# Reshaping a nanobody's interface with ferrous iron transport protein A

The target was ferrous iron transport protein A from Gammaproteobacteria, a small protein involved in bacterial iron uptake. The site on it combined exposed strands with a neighboring, largely hydrophobic patch formed by helices. The binder was a nanobody (VHH).

Target sequence: MSQSMLSATMSTARQSATCRYPLCDCTPGQACRLVSIDGNRALINRLMGLGVRIGAEIRVVQQRGQDVVITSTGNRIALGGVIARHLQVESLT

Starting nanobody: EVQLVESGGGLVQPGGSLRLSCTTSTSISSLFIMGWYRQAPGKQRELVASIFSGGGTYYADSMKGRFTISRDNARNTVFLEMNNLTTEDTAVYYCNAQLRTPDGFFDPYWGQGTQVTVSS

A model of the two together, with the target as the first chain:
Amino acid sequence: MSQSMLSATMSTARQSATCRYPLCDCTPGQACRLVSIDGNRALINRLMGLGVRIGAEIRVVQQRGQDVVITSTGNRIALGGVIARHLQVESLT
Amino acid sequence: EVQLVESGGGLVQPGGSLRLSCTTSTSISSLFIMGWYRQAPGKQRELVASIFSGGGTYYADSMKGRFTISRDNARNTVFLEMNNLTTEDTAVYYCNAQLRTPDGFFDPYWGQGTQVTVSS
Repeated sequence: MSQSMLSATMSTARQSATCRYPLCDCTPGQACRLVSIDGNRALINRLMGLGVRIGAEIRVVQQRGQDVVITSTGNRIALGGVIARHLQVESLT
Repeated sequence: EVQLVESGGGLVQPGGSLRLSCTTSTSISSLFIMGWYRQAPGKQRELVASIFSGGGTYYADSMKGRFTISRDNARNTVFLEMNNLTTEDTAVYYCNAQLRTPDGFFDPYWGQGTQVTVSS
């Protein structure tokens, strides 16, 4: 019973997590939509100043380690991995 | 502080070629990404090409394979080879570099620009 319950719980949690994922885990070339930003007001404001806002279509054009270069609204933006993991995205497919 | 100095601009006829150079005050191996942007009169600055410290490159679609970005780590220099130039390529060309900040963002550094004029 407990093994079966844990397996079902873990499976459900994994399915929920696969609906949204951090930008730093995005496959280069993948078109994504920014669905949330997990962070304080300063982080959100800094990202908005770069043109990175909720609902924007984002594409990772280059990746090196956890750092990414994205396009968003026609702008090319470099983000470090410590920033990119705060951006939750969903695939556009 | 990163200083960038562009050179190689000038006047050229349509169909001609130019090679732009951007020399940095710091090792280009330590910069995350460098690139070339251009700004024509009355237009917004636009990306032309970029190159990672590890050598990966990216080109804006509008360059149609006419431009090539490259680097020489020993001379701290990034180049832009421009071929089959047209009057639409007339602009000030700027070198850009991105240096990581402690908070995980990047600070941009810009050169003063070099004028490219394509005129018959």

All structures and outcomes here were computed, and none was tested experimentally. Residues are numbered sequentially along each chain, without an antibody numbering scheme. Each variant was made from the best design so far, called the incumbent.

## The starting contacts and their neighbors

Following Y58F+R100S, the binder was predicted to bind less tightly than the starting design. Its Y58, in CDR2, had rested against target V61 and R76, while R100, in CDR3, formed a salt bridge with target D67. The variant had no reliable pose. Losing the charge pair was a plausible cause, but the tyrosine hydroxyl disappeared at the same time.

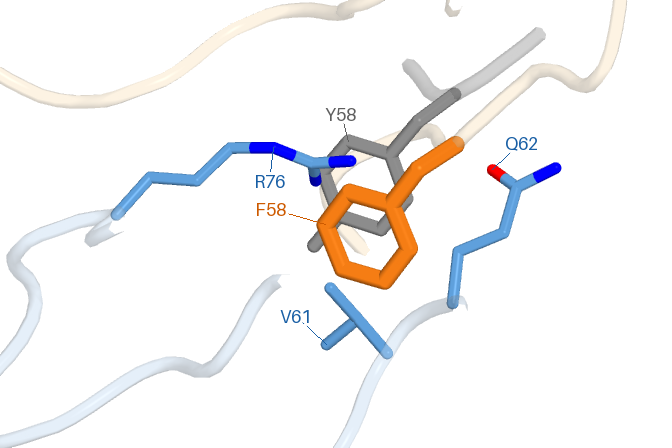
Y58F beside target V61, Q62 and R76, with the old side chain gray, the new one orange and target residues blue. Only one of the repeated predictions is pictured each time, with dashes for its possible hydrogen bonds; a bond that most other predictions lack is treated as absent in the text.

In terms of predicted binding, M34T+G56S was a step backward from the incumbent. Binder M34, in CDR1, had made no consistent target contact, and G56, in CDR2, only grazed target Q62. The variant could not be placed with confidence, and those sparse contacts did not explain why.

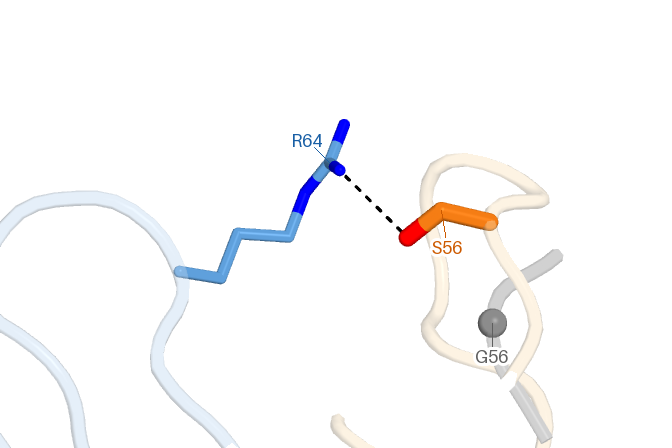
G56S shown with target R64.

When S50A+Y58W went into CDR2, predicted affinity fell. Binder S50 had lightly touched target Q62 and R76, and Y58 had leaned on target V61 and R76. No dependable pose emerged. Either the missing serine hydroxyl or the larger ring could have been responsible.

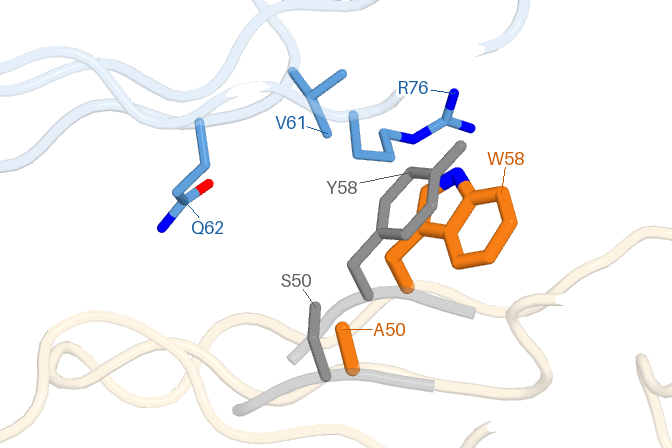
S50A+Y58W beside target V61, Q62 and R76.

F32I+F106I yielded a binder expected to grip less firmly than the incumbent. In CDR1, F32 had covered target D67, V69 and A78, while in CDR3, F106 lay against target A78 and L79. The new pose was uncertain. Isoleucine is also hydrophobic, so at least one position may have needed the breadth of a flat ring. The starting design remained the incumbent.

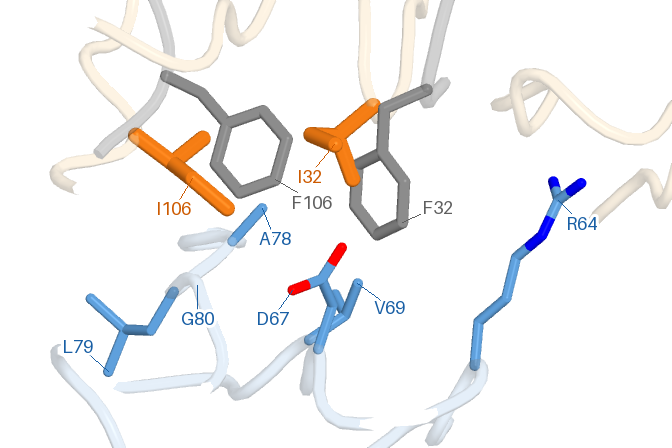
F32I+F106I among target R64, D67, V69, A78, L79 and G80.

## The strand surface around target Q62 and R76

F52L+Q98D produced tighter predicted binding than the incumbent and was carried forward. In CDR3, Q98 had lacked a stable contact, whereas D98 formed a salt bridge with target R76. In CDR2, F52 had contacted target Q62 and V69, and the smaller L52 kept only Q62.

Nearby, binder I33 gained packing against target V69 and R76, and binder S50 settled against R76 too. An acid suits an arginine, and a smaller residue at 52 may have let its neighbors approach, but neither mutation could be credited alone.

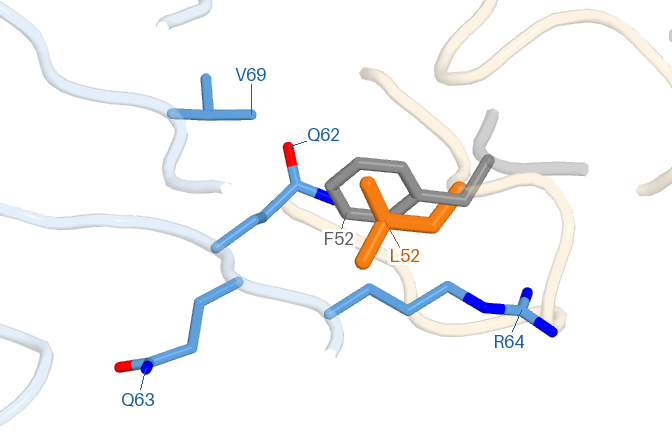
F52L beside target Q62, Q63, R64 and V69.

Following I33V, the binder was predicted to bind more tightly, and it became the incumbent. This CDR1 position contacted target V69 and R76 both before and after. The gains lay elsewhere: binder F32 reached target V68, and binder S50 made a backbone hydrogen bond with target Q62. Trimming one carbon probably allowed closer seating while preserving a branched, nonpolar contact.

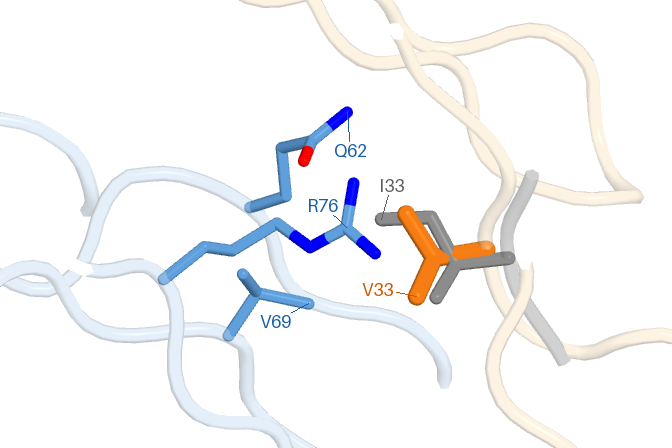
I33V beside target Q62, V69 and R76.

In terms of modelled binding, G35E+Y58R was a large step backward. Position 35, in CDR1, only brushed target R76 as either glycine or glutamate, so the added acid gained no salt bridge. The incumbent's Y58 lay against target V61, Q62 and T71, whereas R58 kept the Q62 contact and hydrogen-bonded to the backbone of V61.

The binder also lost V33's packing against target R76, framework Y37's hydrogen bond to that arginine's backbone, and S50's backbone hydrogen bond with target Q62. The new bond apparently could not repay this wider disturbance.

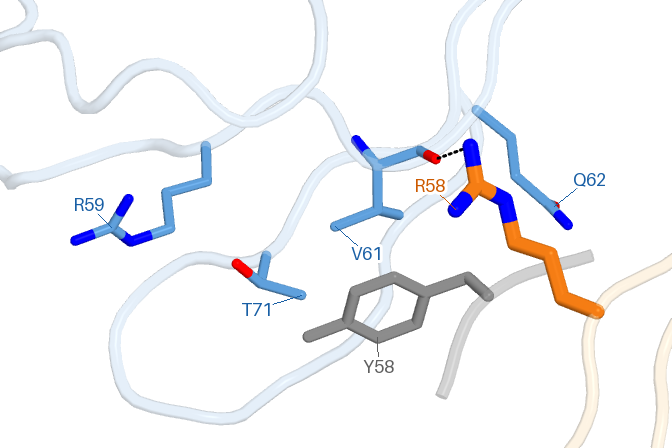
Y58R beside target R59, V61, Q62 and T71.

When S50W+Y58L was introduced, computed affinity fell sharply. Binder S50 had hydrogen-bonded with target Q62 and pressed against R76, while binder Y58 spanned target V61, Q62 and T71. No trustworthy pose remained. Tryptophan may have been too bulky for the serine's place, although losing the ring at 58 could also have mattered.

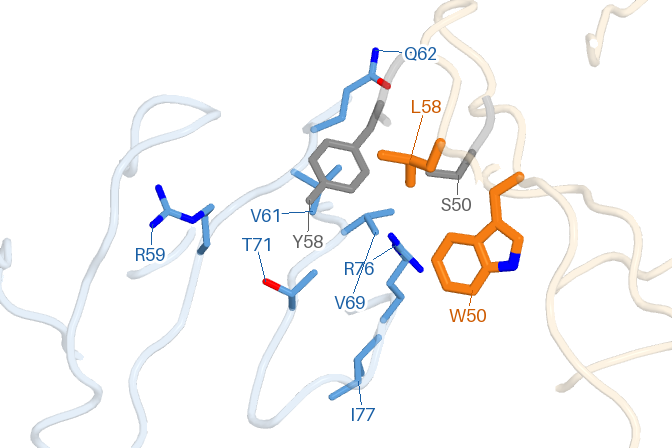
S50W+Y58L among target R59, V61, Q62, V69, T71, R76 and I77.

V33F yielded a binder predicted to grip far less firmly than the incumbent. The valine had fitted against target V69 and R76, and the phenylalanine variant could not be reliably positioned. Together with the preference for valine over isoleucine, this suggested a space with little room to spare.

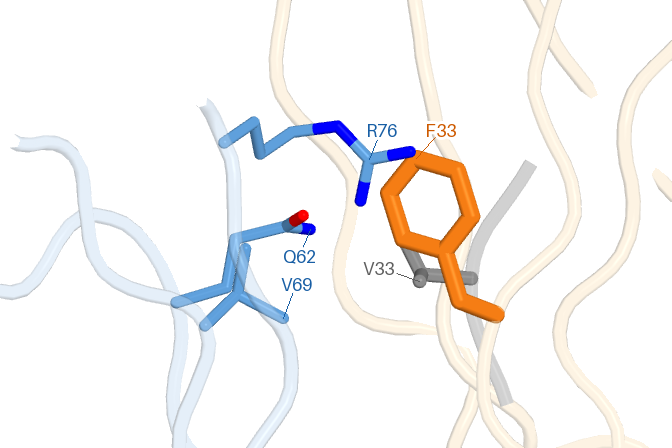
V33F beside target Q62, V69 and R76.

V33E produced much looser modelled binding than the incumbent. Valine's contacts with target V69 and R76 gave way to an uncertain pose. A nearby arginine can make glutamate look attractive, but the longer, charged side chain probably fitted poorly against nonpolar V69.

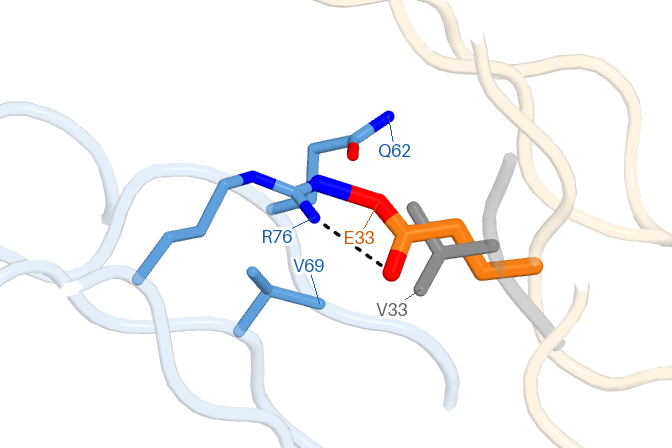
V33E beside target Q62, V69 and R76.

Following G54D+N96S, the binder was expected to bind less tightly. In CDR2, D54 rested against target R64, which glycine had only grazed. In CDR3, S96 retained the hydrogen bond that asparagine had made to target R76.

Around them, binder Y37 moved its hydrogen bond from the backbone of target R76 to its side chain, binder S50 lost its packing against R76, and binder Y58 lost target T71. The cost seemed to lie in these neighboring changes, since both mutated positions kept their partners.

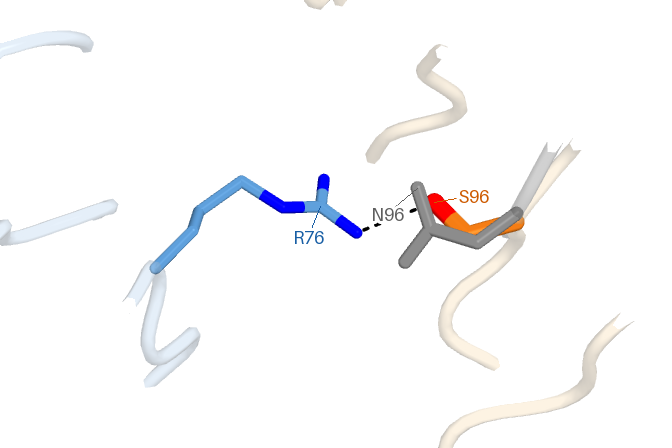
N96S beside target R76.

## The helical patch and the adjoining strands

In terms of predicted binding, T57H+F105V was a major step backward. Binder T57, in CDR2, had scarcely met target Q62, but F105, in CDR3, had nestled among target L43, R46, L47, L50, L79 and I83. The variant had no convincing pose. Valine was probably too small to fill this mostly hydrophobic patch, though its effect was not separated from that of T57H.

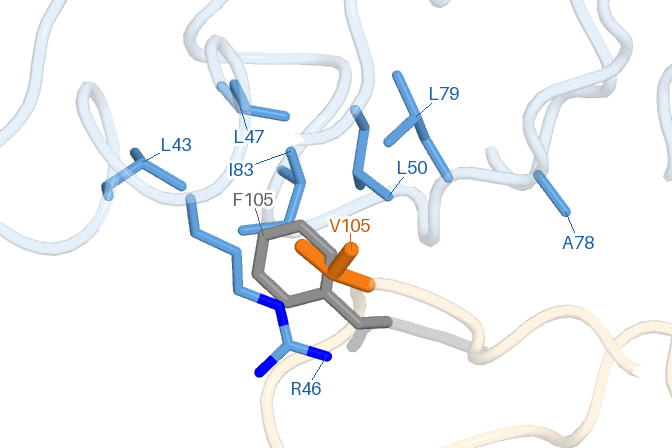
F105V among target L43, R46, L47, L50, A78, L79 and I83.

When V33D+S53E went into the binder, predicted affinity dropped steeply. Binder V33 had contacted target V69 and R76, and S53, in CDR2, had hydrogen-bonded to target R64. Although both acids replaced residues next to arginines, no reliable pose resulted. This agreed with V33E in suggesting that position 33 tolerated negative charge poorly, but S53E may have contributed.

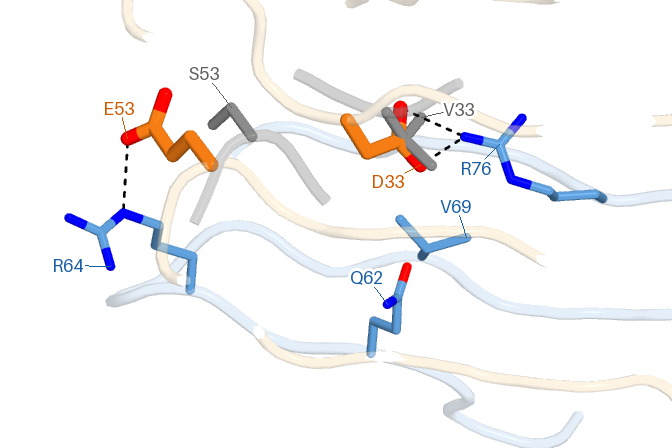
V33D+S53E beside target Q62, R64, V69 and R76.

## CDR2 along the target's Q62 strand

S50N yielded a binder modelled to grip less firmly than the incumbent. Asparagine still hydrogen-bonded to target Q62, but lacked serine's backbone bond with that residue and its packing against target R76. Binder Y37 also lost its bond to the R76 backbone, and binder Y58 lost target T71. Even a modestly larger polar side chain appeared to disturb the fit.

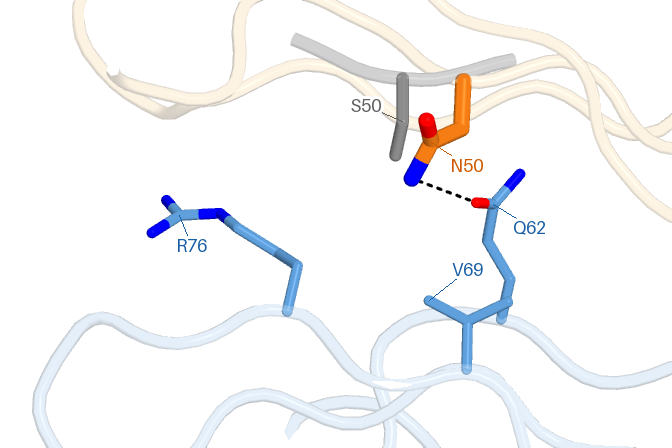
S50N beside target Q62, V69 and R76.

G56S+T101L produced tighter predicted binding and became the incumbent. Binder S56 kept the backbone hydrogen bond that glycine made with target Q62. In CDR3, T101 had no persistent contact, while L101 just reached target R46. These small differences did not clearly explain the gain. G56S had earlier appeared in a losing pair on a different background, which shows why a pair's outcome should not be assigned to each member.

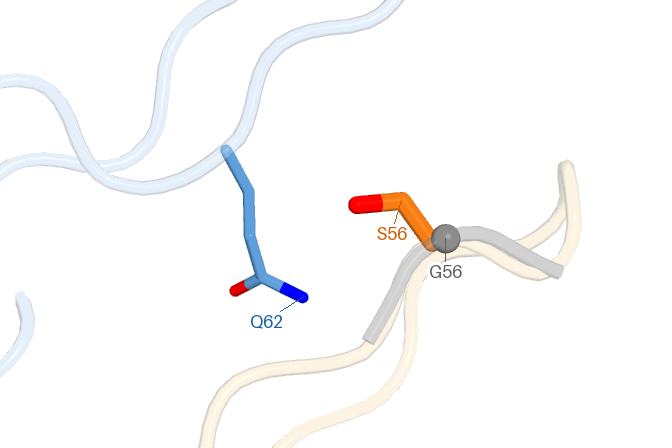
G56S beside target Q62.

Following L52D, the binder was predicted to bind less tightly than the new incumbent. Leucine had lain against target Q62 and Q63, and aspartate exchanged that packing for a salt bridge with target R64. Binder F32 also gained contact with target R64, and binder D98 with target A78. The lost packing and the cost of stripping water from a charge may have outweighed these additions.

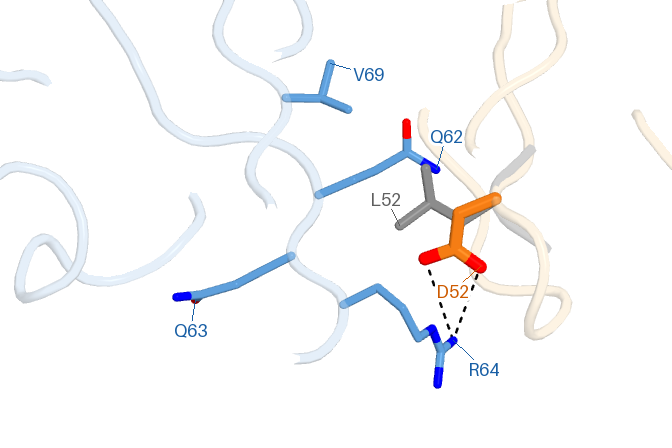
L52D beside target Q62, Q63, R64 and V69.

## The interface as a whole

The best design carried I33V+F52L+G56S+Q98D+T101L. It was predicted to bind far better than the starting nanobody, with moderate confidence in its modelled interface.

Final nanobody: EVQLVESGGGLVQPGGSLRLSCTTSTSISSLFVMGWYRQAPGKQRELVASILSGGSTYYADSMKGRFTISRDNARNTVFLEMNNLTTEDTAVYYCNADLRLPDGFFDPYWGQGTQVTVSS

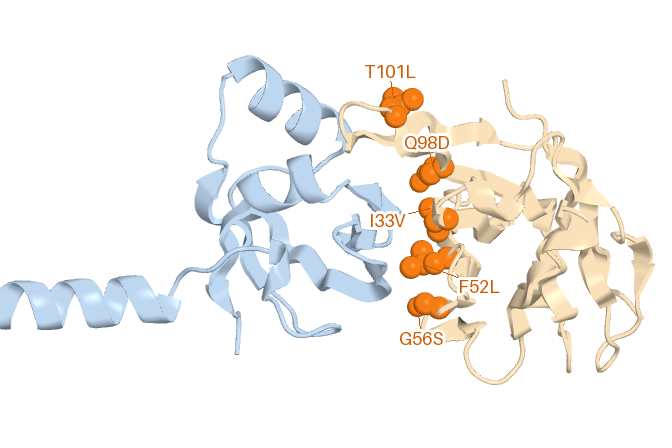
The final complex, with the target pale blue, the binder pale orange and side chains that differ from the start as orange spheres.

At the helical patch and nearby strands, the predictions favored keeping broad aromatic side chains: binder F105 among the target's leucines and I83, F106 against target A78 and L79, and F32 over target D67, V68, V69 and A78. Polar contacts bordered this packing. Binder R100 and D103 formed salt bridges with target D67 and R46, respectively, and binder G104 bonded backbone to backbone with target G80.

Around target R76 and Q62, the predictions favored a close fit, with a small nonpolar valine at binder position 33, a small polar serine at 50 and leucine rather than aspartate at 52. Target R76 received a salt bridge from binder D98, a hydrogen bond from N96 and packing from Y37, while target Q62 hydrogen-bonded with binder S50 and S56. Tyrosine remained the favored residue at binder position 58, although every replacement came with another mutation.

The predictions argued against extra bulk at binder positions 33 and 50, against acids at 33 and 52 and, on the evidence of paired mutations, against shrinking the rings at 32, 105 and 106. Even on this arginine-rich surface, they favored added negative charge only where the surrounding packing was preserved or improved.